# A nanobody against a carboxypeptidase-like regulatory domain

The target is a carboxypeptidase-like regulatory domain-containing protein from Chromatiaceae, possibly represented here by a single domain. Its site spans neighbouring strands and an adjoining loop, and the binder is a 114-residue nanobody.

Target sequence: QPPVPLPDPSTARRLPGQSSLGVPHISGGIGASEREAMEQVKDQYNLRLLFAVAGSGSYLSNIRVEIQDAAGPTLLTTVTVGPWFYANLTPGDYELRVEHAGRIQVRQVRVPPSGALSEAFYWPAL

Starting binder: QVQLVESGGGLVQAEGSLRLSCLVSGDVIASAFLGWYRQAPGKQREFVARILASGTTYYADSVRGRFTISKDNSKKTLYLQMGSLQPEDTAVYYCRLTLFGEYWGQGTQVTVSS

Computed backbone of the complex, before any changes:
Amino acid sequence: QPPVPLPDPSTARRLPGQSSLGVPHISGGIGASEREAMEQVKDQYNLRLLFAVAGSGSYLSNIRVEIQDAAGPTLLTTVTVGPWFYANLTPGDYELRVEHAGRIQVRQVRVPPSGALSEAFYWPAL
Amino acid sequence: QVQLVESGGGLVQAEGSLRLSCLVSGDVIASAFLGWYRQAPGKQREFVARILASGTTYYADSVRGRFTISKDNSKKTLYLQMGSLQPEDTAVYYCRLTLFGEYWGQGTQVTVSS
Repeated sequence: QPPVPLPDPSTARRLPGQSSLGVPHISGGIGASEREAMEQVKDQYNLRLLFAVAGSGSYLSNIRVEIQDAAGPTLLTTVTVGPWFYANLTPGDYELRVEHAGRIQVRQVRVPPSGALSEAFYWPAL
Repeated sequence: QVQLVESGGGLVQAEGSLRLSCLVSGDVIASAFLGWYRQAPGKQREFVARILASGTTYYADSVRGRFTISKDNSKKTLYLQMGSLQPEDTAVYYCRLTLFGEYWGQGTQVTVSS
């Protein structure tokens, strides 16, 4: 699946659940200007993920991300284009699956009814 | 490539019990989202039970209290213990797995006679 470009602010302001075509999401953050752009829109997203090497903290990209509603449907499967990933989800319970270099991590999360959930995932240096 | 193979179906009298198994190929069962679905003739496939990678379970209202989903990661097997079976439970039962994609087994027939 091709990388999703950083959306403009008008697209990023879509309300959760208004798109029948998918979960609003962006990824990026490789350079300082891209991180600044993502910081300016982060309040439009209630799930914020960071991917890095354990210990060194080196940022990782090309992470496979799968978001599964605990009620059963798979809401999103994508590949990140940088170390930051933001998504806008209906509040509720989800199972996150993230994979780097063949190593899968699974985490159960609750997206709150207000505010945002931030989660970091770390992989050992190989 | 994940493959799912169901077994344990068959013919059983009402109020009887069966245990279905779903063998999962590869070393992926611990990370996967797993579930059982069923399809009766002429009906849409419907949710029966699911078990998250965490072990948390969910059931359709029609089977809650009668069916138990479980898994054994070391045996790479998902189970559905079905008790107090009724003719309305007659269906082909399918194992479903989600792990960066969706996978289904070929199904196993359960027939409950009155």

Numbering runs sequentially along each chain and follows no antibody scheme. All structures and outcomes come from comparing computer predictions, and nothing is measured. Each step mutates the baseline, the best design so far.

## CDR2 and CDR3 along the strands

Step 1 is L99R+F100V. Binder Leu99 rests on target Ile104, while Phe100 lies across target Arg64 to Glu66, Arg97 to Glu99 and Ile104. With these mutations, binding would probably be severely compromised. No reliable pose emerges. Valine offers much less surface than the ring, and arginine brings charge to a nonpolar contact, so either could be responsible.

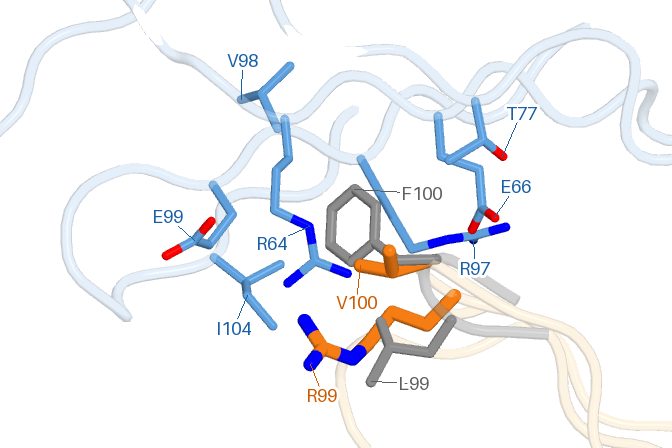
L99R+F100V on the earlier pose near target Arg64, Glu66, Arg97 and Ile104, with old side chains gray, new ones orange and target residues blue. Dashes in these pictures mark polar contacts in a single prediction; the text follows the consensus of the predictions, so the two can differ.

Step 2 is A53Y+R96T. Binder Ala53 touches target Val106 and hydrogen-bonds through its backbone to Glu95, and binder Arg96 bonds to the target's Gly72 backbone. The pair is predicted to underperform the baseline badly. Its placement is uncertain, perhaps because tyrosine crowds a close backbone contact.

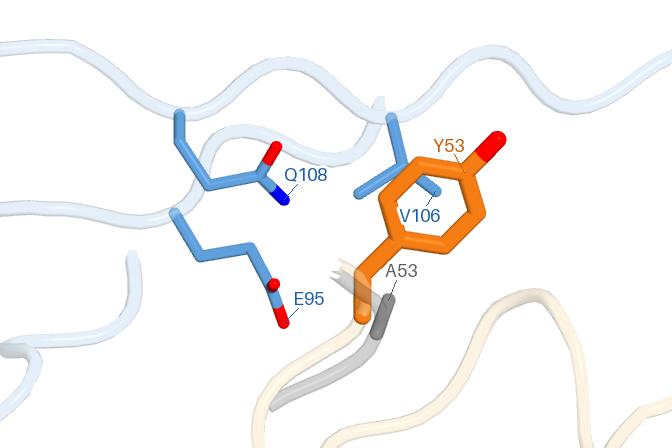
A53Y on the earlier pose, beside target Glu95, Val106 and Gln108.

Step 3, R50L+F100Y, adds a hydroxyl to the Phe100 ring and replaces binder Arg50, which touches target Ala71 and bonds to its backbone. Modelled binding deteriorates. There is no dependable pose, but leucine cannot supply arginine's hydrogen bond, and the hydroxyl may fit poorly.

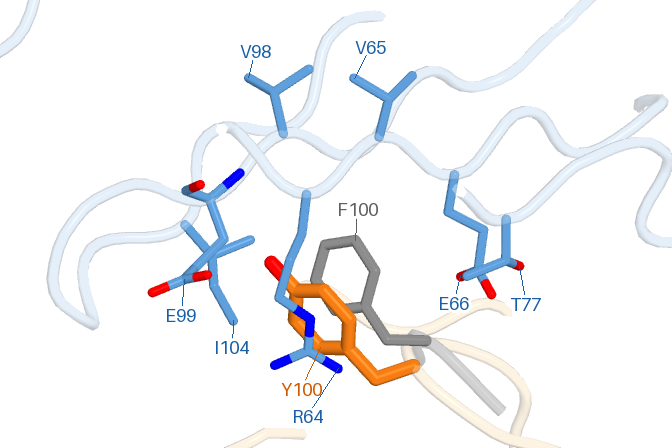
F100Y on the earlier pose, among target Arg64, Glu66, Val98 and Glu99.

Step 4, L52N+L99A, replaces the binder leucines lying against target Glu95 and Ile104, respectively. Predicted affinity stands far below the baseline's. No convincing pose forms, plausibly because both mutations remove nonpolar surface.

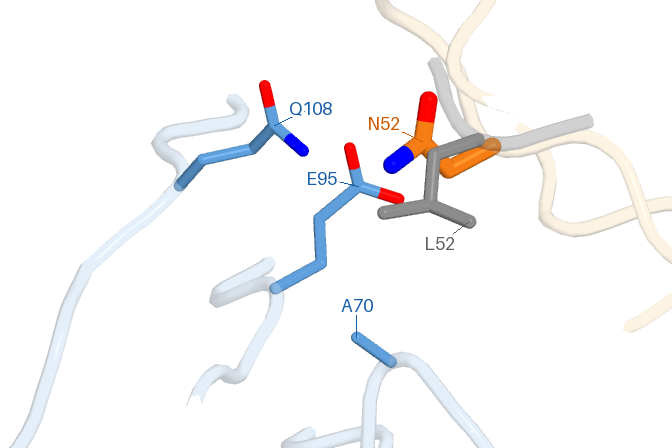
L52N near target Ala70, Glu95 and Gln108.

## The CDR1 contacts

Step 5 is S31Y, at a binder serine that only grazes target Arg97, Ile104 and Val106. With this mutation, binding would probably improve. The pose shifts and Tyr31 settles against Ile104 and Val106, suggesting that the ring covers a hydrophobic patch serine leaves mostly open. S31Y joins the baseline.

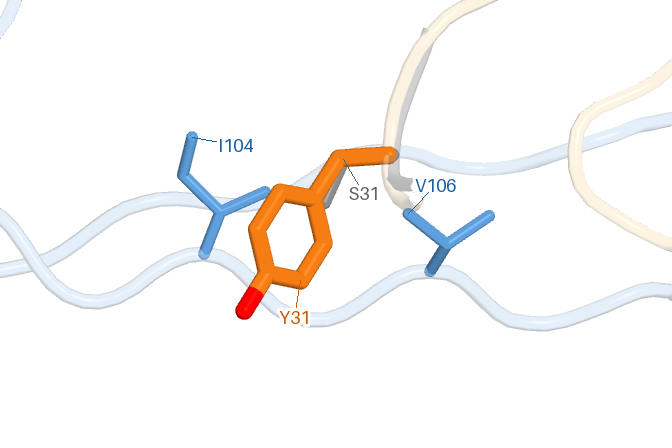
S31Y beside target Ile104 and Val106, with the old binder laid onto the new pose.

Step 6, F33L, replaces a binder ring resting on target Gln68 and Gly72. The variant is predicted to roughly match the baseline and is not kept. In a shifted pose, Leu33 retains only Gln68. Binder Tyr58 gains contacts with target Ala70 and Ala71 as Arg50 stops packing against Ala71, a trade that may even out.

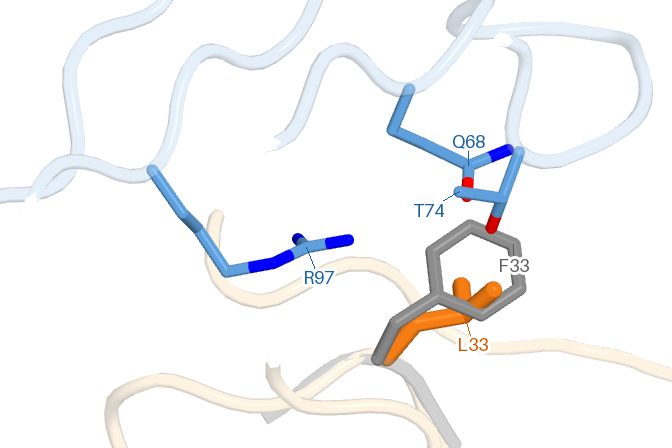
F33L near target Gln68, Thr74 and Arg97, with the old binder laid onto the new pose.

Step 7, F33T, puts a small polar residue at the same Gln68 and Gly72 contact. Modelled binding holds about steady, so Phe33 stays. The pose moves, Thr33 hydrogen-bonds to target Gln68 and Arg97, and binder Ser54 bonds to target Glu95. Arg50's lost hold on Ala71 may offset these gains.

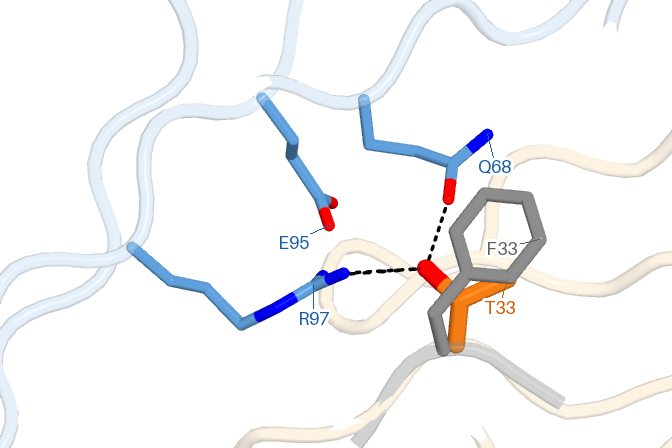
F33T near target Gln68, Glu95 and Arg97, with the old binder laid onto the new pose.

## The strand face and the target's loop

Step 8 is F100Y alone, at the binder ring spanning both target strands. Predicted affinity falls far below the baseline's. The pose becomes unreliable with just one added hydroxyl, which suggests that the ring's tip has no room or no suitable bonding partner.

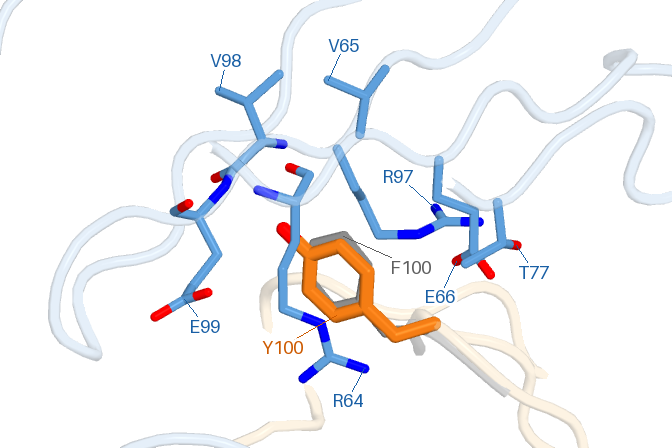
F100Y on the earlier pose, among target Arg64, Glu66, Thr77 and Arg97.

Step 9 is R50M+L52V. Binder Arg50 bonds to the target's Ala71 backbone and touches Ala71 and Gly72, while Leu52 lies against target Ala70 and Glu95. Together these mutations would probably weaken binding sharply. No trustworthy pose results. Methionine lacks arginine's hydrogen-bond donors, and valine has less reach than leucine.

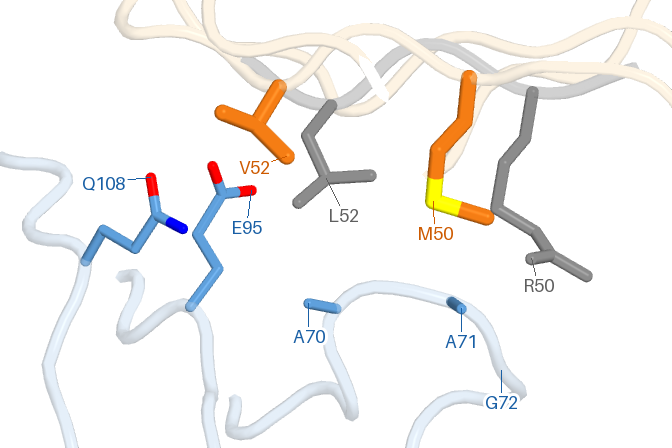
R50M+L52V near target Ala70, Ala71, Gly72 and Glu95.

Step 10, L52V+Y58F, shortens that same leucine and removes the hydroxyl from binder Tyr58, which only brushes target Ala70. The pair is predicted to underperform the baseline. In the shifted pose, Val52 hardly reaches Ala70 or Glu95, and Phe58 remains marginal. Lost packing at 52 is the likelier cause, though it is not isolated.

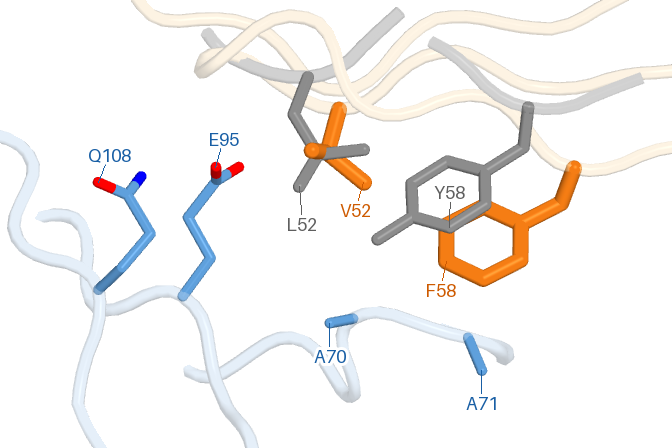
L52V+Y58F near target Ala70, Ala71 and Glu95.

Step 11 is R96L, at a binder arginine now in only faint contact with target Gln68, Gly72 and Thr74. Modelled binding is essentially unchanged, and the mutation is dropped. Leu96 makes no stable target contact, while binder Tyr58 gains packing and Phe33 and Arg50 lose some. Arg96 appears dispensable, which points suspicion in step 2 toward A53Y, although the baseline differs.

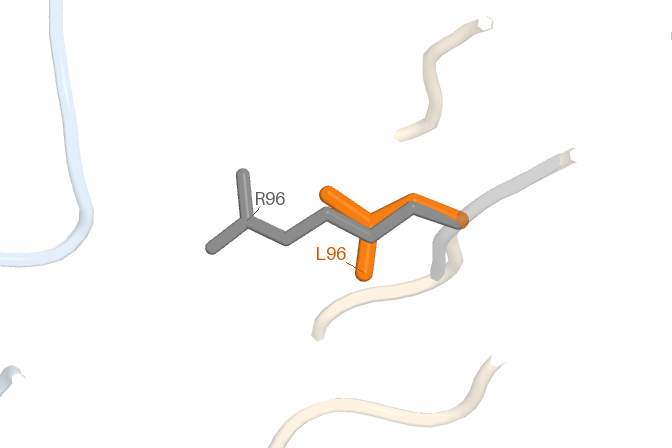
R96L with the old binder laid onto the new pose and no target residue near enough to draw.

Step 12 is A53D+S54R. Both binder residues bond through their backbones to target Glu95, and Ser54 also touches Gln108. Predicted affinity lies far below the baseline's. The binder finds no settled pose. Aspartate may be repelled by Glu95, and arginine may be too bulky for this turn.

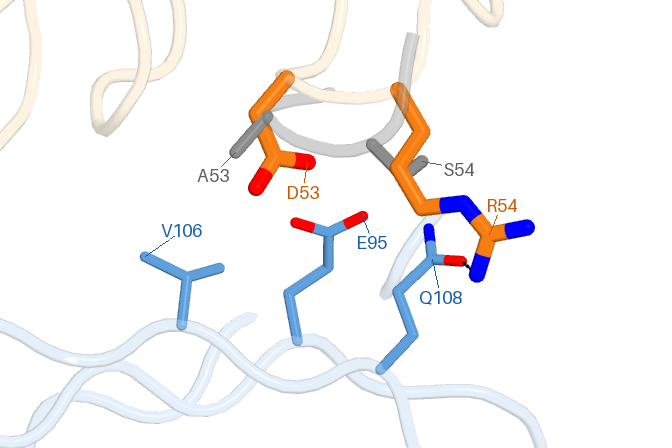
A53D+S54R near target Glu95, Val106 and Gln108.

## CDR3 and its neighbouring loops

Step 13 is L99F+E102V. Binder Leu99 now only skims target Glu66, Arg97 and Ile104, and Glu102 has no lasting contact. With both mutations, binding would probably strengthen. The pose shifts, Phe99 lies against Arg97 and Ile104, and Val102 grazes target Leu75. Binder Tyr31 gains a backbone bond to Arg97, while Phe100 leaves Ile104. The larger residue at 99 may fill a gap, though removing Glu102's charge could also help. Both join the baseline.

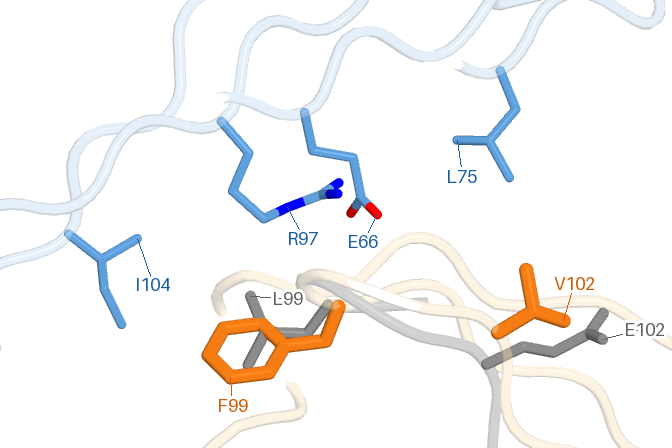
L99F+E102V near target Glu66, Leu75, Arg97 and Ile104.

Step 14 is F33V+F100Y. Binder Phe33 touches target Gln68, and Phe100 covers both strands, including Thr77. The pair is predicted to trail the baseline by a wide margin. It has no reliable pose, as with F100Y alone, so valine need not be to blame.

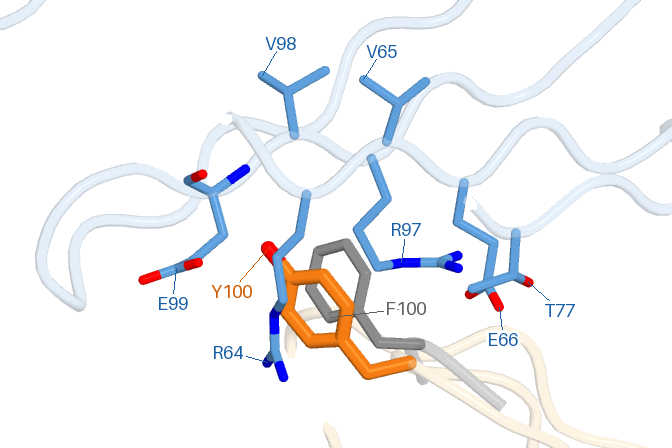
F100Y on the earlier pose, among target Arg64, Glu66, Thr77 and Glu99.

Step 15, F33S+T56S, replaces the binder ring on target Gln68 and a threonine with no persistent contact. Modelled binding improves. Ser33 still touches Gln68, and Ser56 stays clear of the target. Binder Ser54 gains a backbone bond to Glu95, while Thr98 loses a hydrogen bond to Gln68. This exchange does not clearly explain the gain, and neither mutation can take sole credit. Both are carried forward.

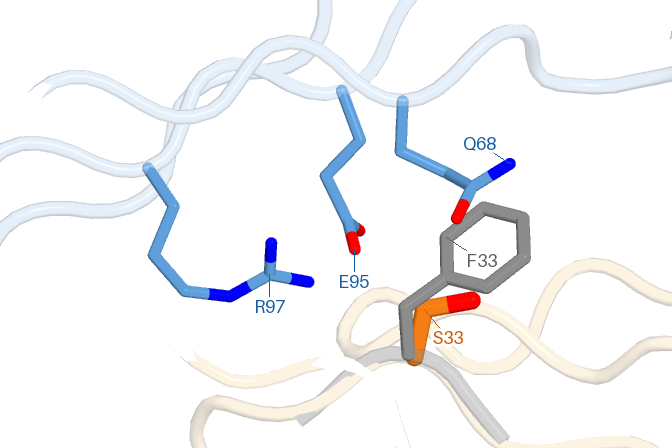
F33S near target Gln68, Glu95 and Arg97, with the old binder laid onto the new pose.

Step 16 is G101N, at a binder glycine whose backbone bonds to target Glu66. Predicted affinity drops below the baseline's. Asn101 loses the bond and scarcely meets Glu66, suggesting that the contact needs glycine's small size or backbone freedom.

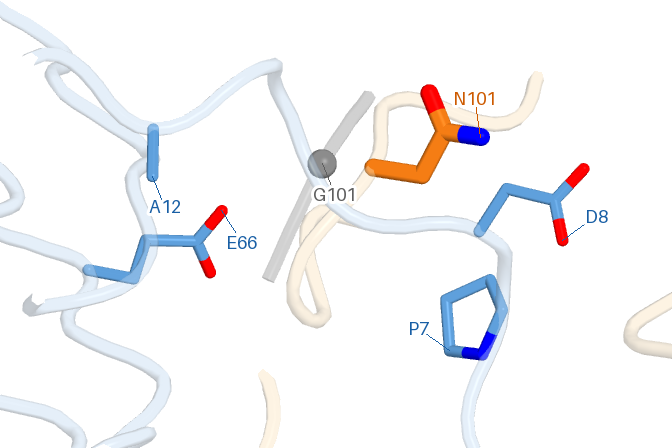
G101N near target Pro7, Asp8, Ala12 and Glu66.

Step 17 is Y31D+S54E. Binder Tyr31 covers target Ile104 and Val106, with a backbone bond to Arg97, and Ser54 touches Gln108, with a backbone bond to Glu95. These mutations would probably compromise binding. In a shifted pose, Asp31 keeps those contacts and Phe99 gains a backbone bond to Glu66, but Glu54 loses the Glu95 bond. Charge against a hydrophobic patch and repulsion from Glu95 are both plausible costs.

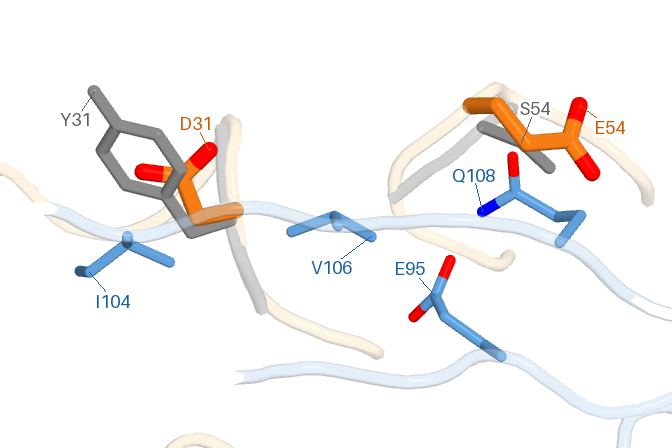
Y31D+S54E near target Glu95, Ile104, Val106 and Gln108.

Step 18, L52F+F100Y, enlarges the binder leucine on target Ala70 and Glu95 and adds a hydroxyl to the ring across the strands. The pair is predicted to fall far short of the baseline. No credible pose emerges. F100Y could account for that by itself, leaving L52F unresolved.

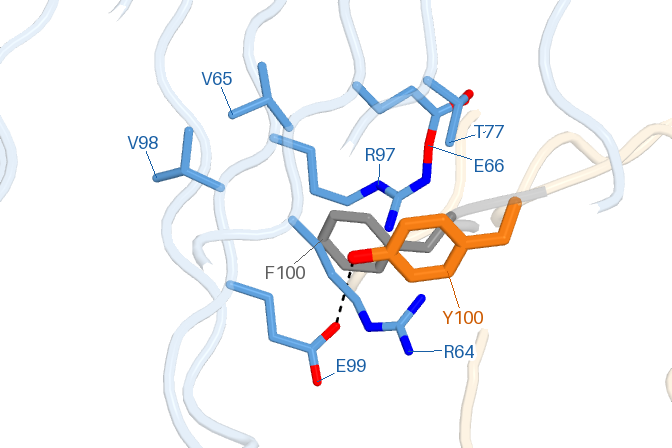
F100Y among target Arg64, Glu66, Arg97 and Glu99.

## What the target wants

The best design comes from step 15 and carries S31Y+F33S+T56S+L99F+E102V. It is predicted to bind far better than the start, with a confidently modelled interface.

Final binder: QVQLVESGGGLVQAEGSLRLSCLVSGDVIAYASLGWYRQAPGKQREFVARILASGSTYYADSVRGRFTISKDNSKKTLYLQMGSLQPEDTAVYYCRLTFFGVYWGQGTQVTVSS

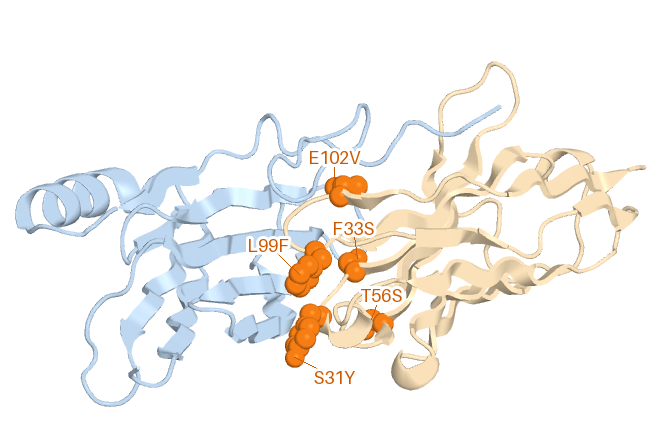
The final complex, with the target pale blue, the binder pale orange and side chains that differ from the start as orange spheres.

The predictions favor aromatic cover on the strands: binder Phe100 across target Arg64 to Glu66 and Arg97 to Glu99, Tyr31 on Ile104 and Val106, and probably Phe99 on Arg97 and Ile104. Backbone bonds appear to secure this, from binder Phe100 and Gly101 to target Glu66, and from Ala53 and Ser54 to Glu95.

At the target's loop, the predictions favor keeping binder Arg50 for its bonds to the Ala70 and Gly72 backbones, with Leu52 and Tyr58 packing alongside, though these are only mutated in pairs. Binder position 33 accepts smaller residues, and 96 tolerates leucine.

The clearest things to avoid in the binder are tyrosine at 100 and asparagine in place of Gly101. Paired mutations also argue, less firmly, against bulk or charge at 53 and 54, shorter residues at 52, and aspartate at 31.